Researcher: The target is an HTH-type transcriptional regulator from Bacteroidota.

Target sequence: MEFKEAKNKFVQTWGALGSQWGINKTMAQIHALLMVSHEPVSMEDIMEELQISRGNASMNLRALMDWGIVYKEFKAGERREFFTAEKDLDELAVKISRERSKREIKPALKVLKEVSTIKSDGTEAERHFVDQTTKLYDFVLKAYNVLDKITEYKDNWLTQLLMKFMK

Starting minibinder sequence: SELKRLAEAYVANHFQFIGLFKAFFTAALSGKQTPELLAKQDAAFKASNKEGKQLVEQMVEAMIREAAEDAEKSH

Structure prediction before any mutation:
């Protein structure tokens, strides 16, 4: 199998699987292209290779950079933007698992918010419940907001967050 | 200890996902991916995602239940 054919197969395969955990197809295709590329890839080359608009490429590259799995690079003497992917599979896997966890926690925040905003001028038990669920919401929200800042805890960041809550 | 058990299961699910992800990329980048292997990996990813979501939901339910029980005891 030639390298070009193998590259295309990898891009399509990753696009199919990435959707299982919340990556849209184009986002996965851009990521796969960058993963198999030896050198940083320009915005223009991404657009040409995948046959997508600049707006589509830019939106998905921003999402990939927000996930921390794609980096923008500048080359001396070049005005074009260039992009690379995180090539360390351990780092990549941790960052993607972190993003999956964020998507799983967001609905939990919604539920905790809903139960914590029940207004009651009623019983002491009702006021205590609202107070306790508000504290739980605030704790989970803090955990959610610091996930982007936990870059040094490769294998234990989620455990550390959960253990802090359990104490 | 229900919440601790659920948290430990969620952590185990997290590491299982990392293993599945690394195996997928290793096979894909080394040219050893086959349709048969891909189908098995897809099923494993789906199961991992479903379990992770269910564990988070169960942890939230346990949190709310404990808050309600604490409210009754304090009353």
């Amino acid at each position: 199998m030639e390298f070009k054919e193998a590259k295309n197969k990898f891009v399509q395969t990753w696009g199919a699987l990435g959707s299982q955990w919340g990556i849209n197809k184009t986002m996965a295709q851009i990521h796969a292209l960058l993963m198999v590329s030896h050198e940083p890839v320009s915005m223009e080359d991404i657009m040409e290779e995948l046959q997508i608009s600049r707006g589509n490429a830019s939106m998905n590259l921003r999402a990939l950079m927000d996930w921390g799995i794609v980096y923008k690079e500048f080359k001396a003497g070049e005005r074009r933007e260039f992009f690379t992917a995180e090539k360390d599979l351990d780092e990549l896997a941790v960052k993607i698992s972190r993003e999956r966890s964020k998507r799983e926690i967001k609905p939990a925040l919604k539920v905790l918010k809903e139960v914590s905003t029940i207004k009651s001028d009623g019983t002491e038990a009702e006021r205590h419940f609202v107070d306790q669920t508000t504290k739980l919401y605030d704790f989970v929200l803090k955990a959610y907001n610091v996930l982007d800042k936990i870059t040094e805890y490769k294998d234990n960041w989620l455990t550390q967050l959960l253990m802090k809550f359990m104490k | 200890s229900e919440l601790k058990r659920l948290a430990e299961a969620y952590v185990a699910n997290h590491f299982q996902f990392i293993g599945l992800f690394k195996a997928f990329f290793t096979a894909a980048l080394s040219g050893k991916q086959t349709p048969e292997l891909l189908a098995k990996q897809d099923a494993a990813f789906k199961a991992s995602n479903k379990e992770g979501k269910q564990l988070v939901e169960q942890m939230v339910e346990a949190m709310i239940r404990e808050a309600a029980e604490d409210a009754e005891k304090s009353h």

Modeller: All structures and outcomes here are computed, with each comparison resting on a prediction model's score for the interface and none confirmed by experiment.

Researcher: What happens with A7Y and H75F in the binder?

Modeller: The pair is inferior to the start by the score. On helix 1, Y7 keeps alanine's contact with target M166 and adds hydrogen bonds to the target backbone at A143 and L147. At the binder's tail, F75 trades target A125 for E124 and H128. Binder Y10, V11 and H14 each lose a packing contact, so the bulky tyrosine may be displacing its neighbours.

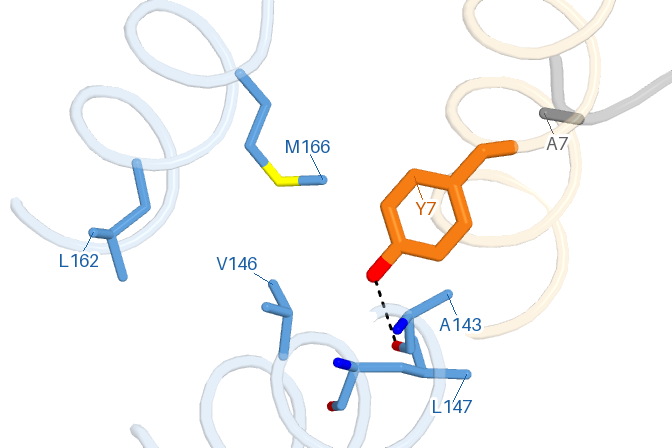
A7Y near target A143, L147 and M166, with the old side chain gray, the new one orange and target residues blue. Dashes in these pictures mark polar contacts in a single prediction; the text counts only contacts that most of the models share.

Researcher: And A7Y paired with K46L?

Modeller: This too is inferior, so the starting design stays. Y7 again bonds to the backbone of target A143, while L46 on helix 2 gives up lysine's contact with target Q20. The same neighbouring packing disappears, which suggests a cost of the tyrosine, though neither step isolates it.

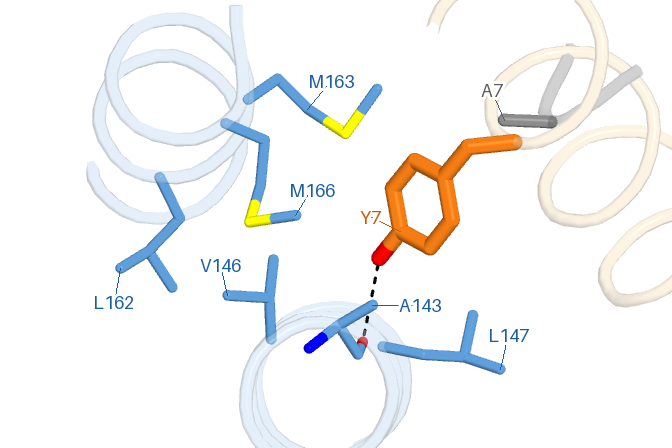
A7Y beside target A143, M163 and M166.

Researcher: How do F21L and A39D fare?

Modeller: They are superior by the score and give the best design so far. On helix 1, L21 keeps target W14, A93 and I96 but releases W21 and L92. Nearby, binder I18 gains target V94, and binder F25 exchanges target M35 for I96. Position 39 has no lasting contact before or after, so repacking around the leucine is a plausible explanation.

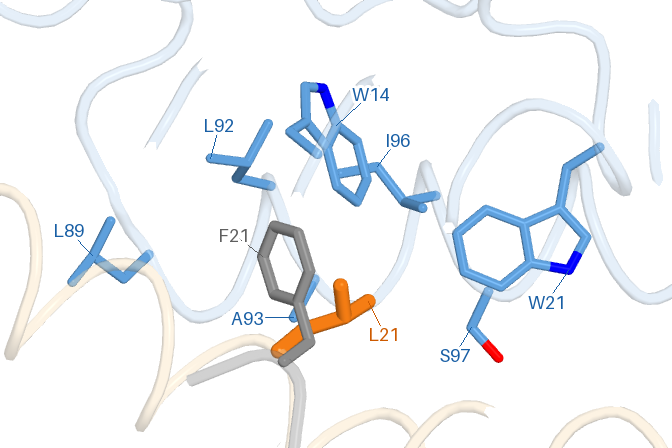
F21L among target W14, W21, L92, A93 and I96.

Researcher: With those carried forward, what about K22V and F24V?

Modeller: The result is far inferior, and the binder cannot be placed reliably. Binder K22 had a salt bridge to target D90, and binder F24 lay against target F10, T13 and W14. Valine has neither the charge of one nor the reach of the other, and it favors helices less, so either substitution could be responsible.

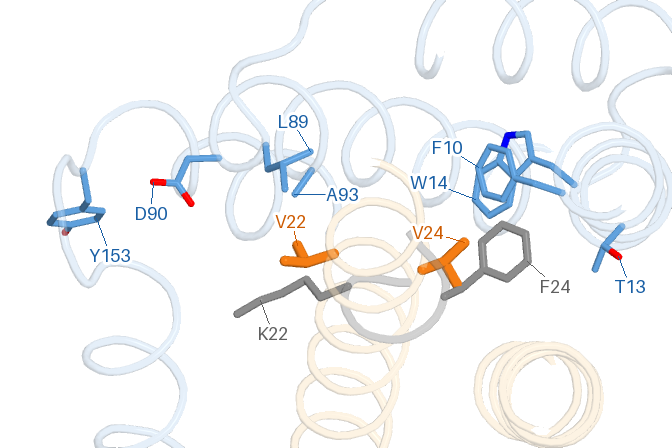
F24V and K22V with target F10, T13, W14 and D90.

Researcher: What do F17K and L38W do?

Modeller: By the score, they make a far inferior design. The binder's F17 ring lay among target W21, I96, S97 and R100, whereas lysine leaves that patch for a salt bridge to target E104. On helix 2, W38 moves from target K9 and T13 to L17. The new charge pair probably cannot repay the lost hydrophobic packing.

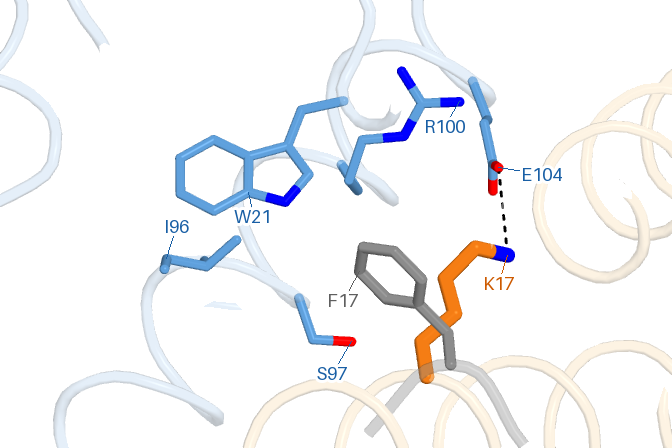
F17K with target W21, I96, R100 and E104.

Researcher: Suppose the substitutions are K22M and M63Y.

Modeller: That design is also inferior by a wide margin. M22 lies against target L89, D90 and A93 but cannot form the salt bridge. Y63 on helix 2 meets target L136, as methionine did. The binder shifts, and its F17 loses target I96. Either the missing charge or the larger ring might drive that movement.

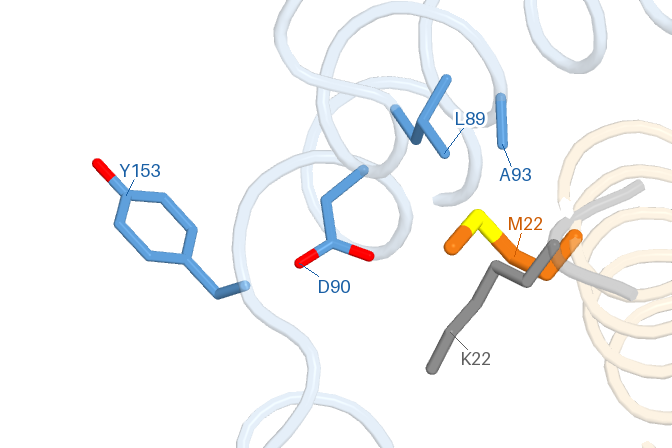
K22M beside target L89, D90 and A93.

Researcher: What comes of L21D, A28G and N49S together?

Modeller: They are far inferior, with no dependable structure for the complex. Binder L21 had occupied the hydrophobic patch at target W14, A93 and I96, where burying a carboxylate should be costly. The other substitutions may add to this, since binder A28 had touched target F10, and binder N49 had hydrogen bonds to target W21 and R100.

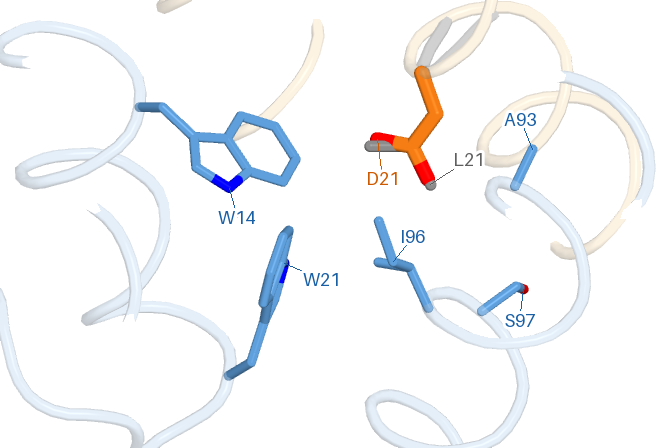
L21D with target W14, A93 and I96.

Researcher: And K4R, H14Q and G52S?

Modeller: This step is superior by the score, and all three are kept. On helix 2, serine supplies a hydrogen bond to target E104, which glycine only grazed. Q14 bonds to target W157 where histidine bonded to S97. R4 brushes target T159, L162 and M163, whereas lysine had no stable partner. The new hydrogen bonds may explain the gain, but their effects cannot be separated.

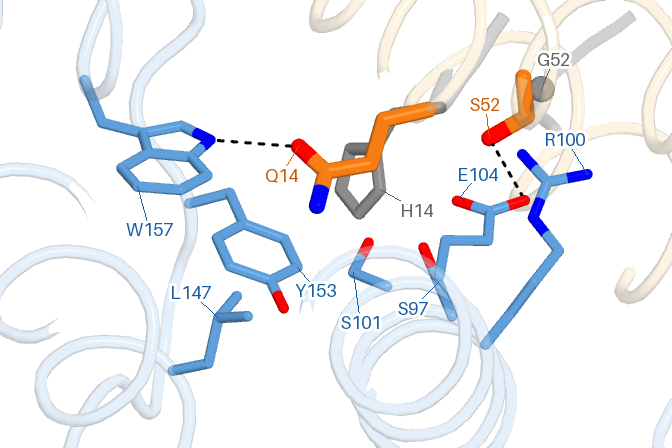
H14Q and G52S with target S97, E104 and W157.

Researcher: From there, how do Y10Q, K22N and D70H compare?

Modeller: They come out far inferior, and the prediction finds no trustworthy placement. Binder Y10 had hydrogen bonds to target S101 and E104 and rested on L158, while binder K22 had paired with target D90. Binder D70 only skimmed target H128, so the first two substitutions seem the likelier causes.

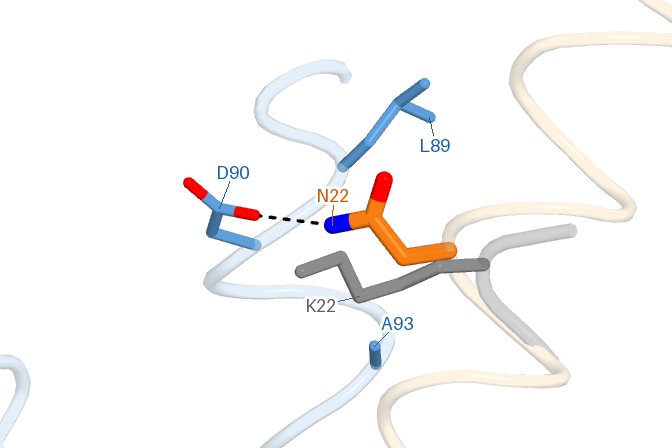
K22N near target L89, D90 and A93.

Researcher: What about R4K with A47K?

Modeller: The score is essentially level, and neither is adopted. K4 settles against target M166 in place of arginine's glancing contacts, and binder L3 reaches that methionine too. Position 47 stays off the target. This suggests that arginine was not the main source of the earlier gain.

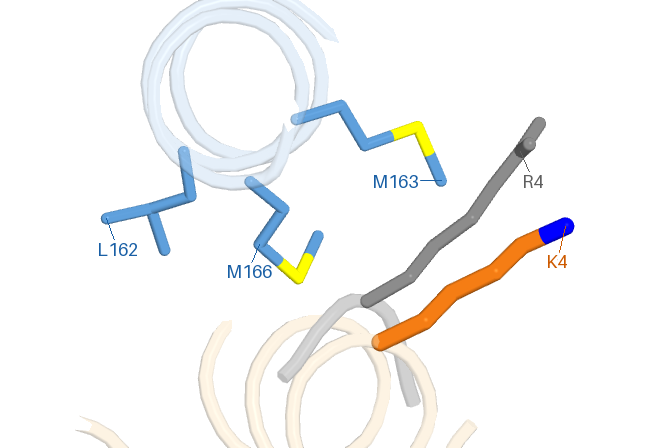
R4K beside target L162, M163 and M166.

Researcher: How does the binder respond to L3F, N13W, L21Y and F25S?

Modeller: It becomes far inferior by the score. Binder F25 had filled a pocket of target F10, W14, H31, L89, L92 and I96, of which serine retains only W14. W13 leans on target R100 but loses asparagine's hydrogen bond to it. F3 adds packing at target L162 and M166, and Y21 at target W14 and L92. I suspect the emptied pocket outweighs those additions.

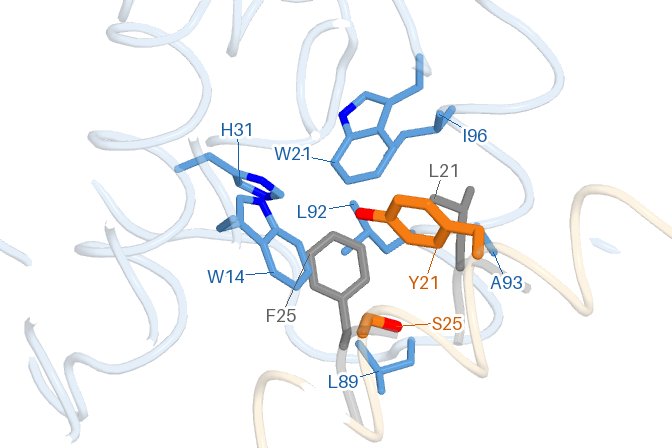
L21Y and F25S among target W14, H31, L92 and I96.

Researcher: And K22F, F25I, S48W and S74L?

Modeller: Again the design is far inferior, and its position on the target is uncertain. The step removes the charge that paired with target D90, the ring beside target F10 and W14, and the hydroxyl that bonded to target R100. Any of these could matter. Binder S74 had only a marginal contact with target H128.

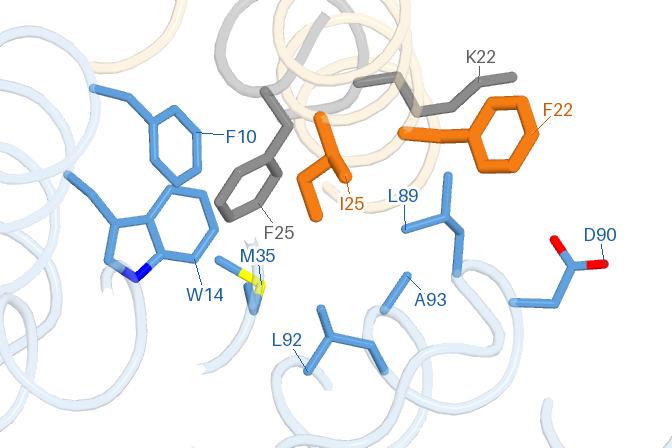
F25I and K22F with target F10, W14, L89 and D90.

Researcher: What follows from R4D and V11Q?

Modeller: They roughly tie with the best design so far, which stays. D4 still only grazes target T159 and M163, and Q11 moves from target D155 to N156 and L158. Even a charge reversal appears tolerated at binder position 4, as suits a peripheral site.

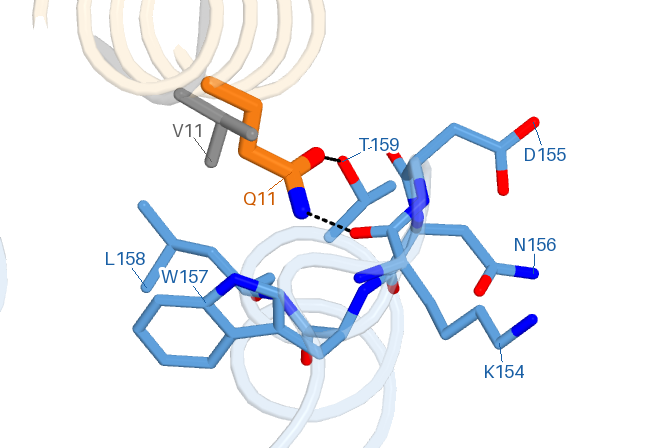
V11Q near target D155, N156 and L158.

Researcher: What about L3K with L21Y?

Modeller: The pair is neither superior nor inferior, and is not carried forward. K3 trades a faint contact with target L162 for packing and a backbone hydrogen bond at M166. Y21 keeps target A93 and I96, swaps W21 for W14 and L92, and bonds to H31. Binder F25 meanwhile loses target H31 and L92, so the rings may compete for space. Since tyrosine is tolerated here, the large drop when it came with F25S probably owes more to its companions.

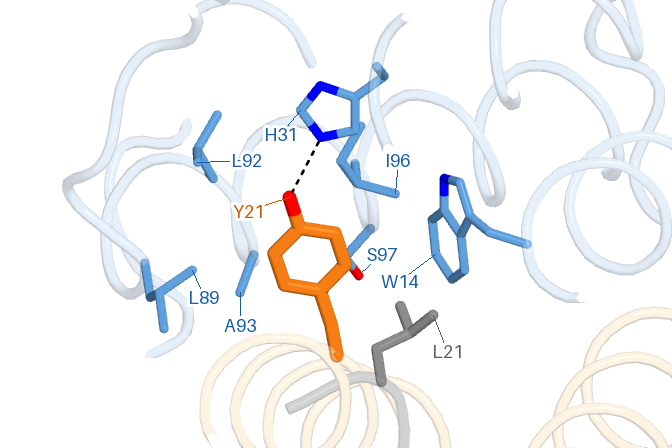
L21Y among target W14, H31, L92 and I96.

Researcher: Where do F17G, M59I and A67E leave the design?

Modeller: Far inferior by the score. G17 keeps just a trace of contact with target W21 and loses I96, S97 and R100. On helix 2, I59 loses target L158, and E67 moves from target F129 to Q132 and L136. As with F17K, losing the ring is a likely cause, and glycine may also loosen the helix.

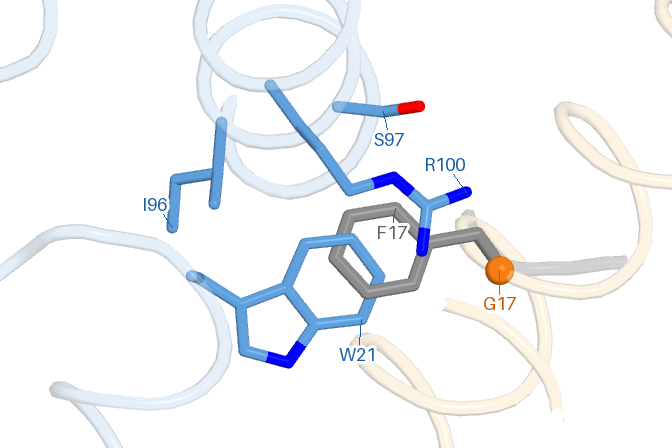
F17G with target W21, I96, S97 and R100.

Researcher: How about K22L, A28R and A71P?

Modeller: That combination is inferior. L22 touches target L89, D90 and A93 without a salt bridge, and R28 keeps target F10 while adding K7. P71 loses alanine's contacts with target A125, H128 and F129, and the binder shifts. Proline may distort the end of helix 2, so the lost charge is only one candidate.

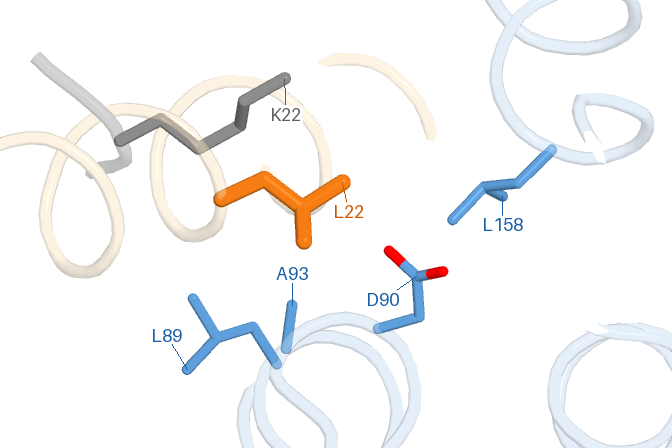
K22L beside target L89, D90 and A93.

Researcher: And R4A with F15S?

Modeller: The score hardly moves, so the best design so far stands. A4, like arginine, only brushes target T159. S15 gives up phenylalanine's packing against target Y153 and D155, while binder L3 and V11 gain target M166 and N156, respectively. This ring, lying on a target loop, seems dispensable.

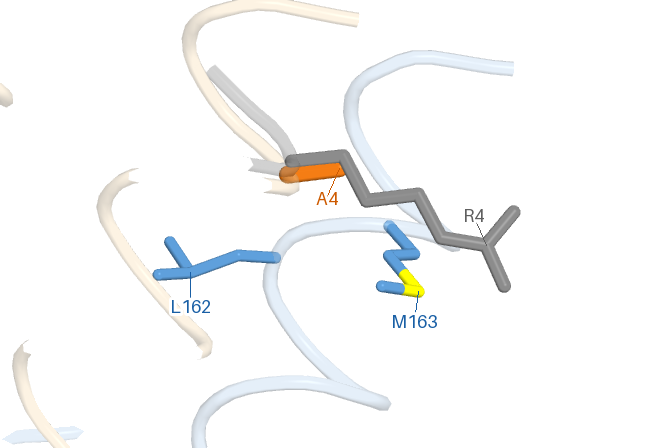
R4A near target L162 and M163.

Researcher: What is the effect of E8K, Q14D, S48N and V60L?

Modeller: Together they are superior by the score, and all are kept. On helix 2, the longer L60 adds target V111 to A108 and L112, and N48 preserves serine's hydrogen bond to target R100. D14 bonds to target S97 instead of W157, while K8 eases away from target T159. Binder D39 also gains a salt bridge to target K9, though binder N13 loses its bond to target R100. Fuller packing and rearranged polar contacts may both contribute.

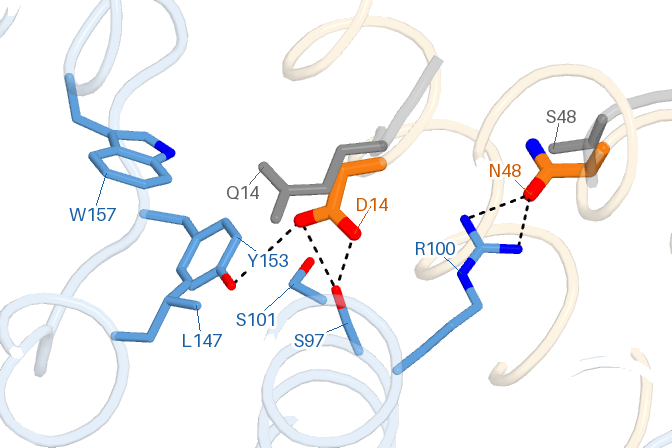
Q14D and S48N with target S97, R100 and W157.

Researcher: Which design is best overall?

Modeller: The one from that step, which is far superior to the start by the score and has a confidently predicted interface. It carries K4R, E8K, H14D, F21L, A39D, S48N, G52S and V60L.

Final sequence: SELRRLAKAYVANDFQFIGLLKAFFTAALSGKQTPELLDKQDAAFKANNKESKQLVEQMLEAMIREAAEDAEKSH

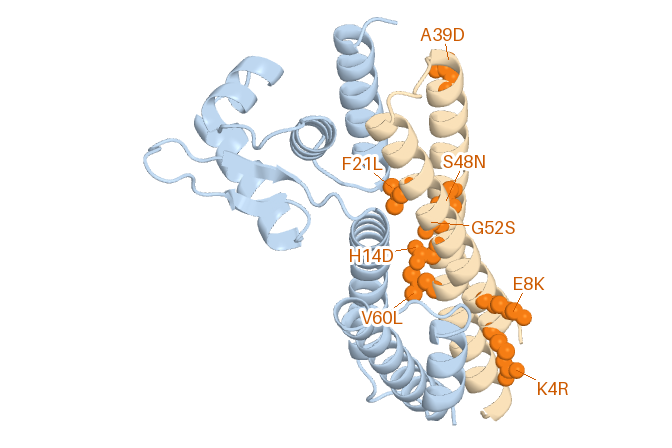
The whole final complex, with the target pale blue, the binder pale orange and side chains that differ from the start as orange spheres.

Researcher: What does this target want from a binder?

Modeller: Substitutions always come in groups here, so individual roles are inferred. The predictions favor a hydrophobic face on binder helix 1, with F17 against target I96 and R100, and F24 and F25 around target F10 and W14. Between them, position 21 suits leucine and tolerates tyrosine. Beside that face they favor lysine at 22, paired with target D90, as every step replacing it is inferior.

Along target S97 to E104, they favor hydrogen bonding side chains, supplied by binder Y10, D14, N48, N49 and S52. Farther along helix 2, they favor nonpolar ones, with L60 against target A108, V111 and L112, and alanines at 67 and 71 against target F129.

Binder positions 4, 11, 15 and 47 appear more forgiving. The predictions argue against removing the rings at 17, 24 or 25, burying a charge at 21, or placing tyrosine at 7 or proline at 71.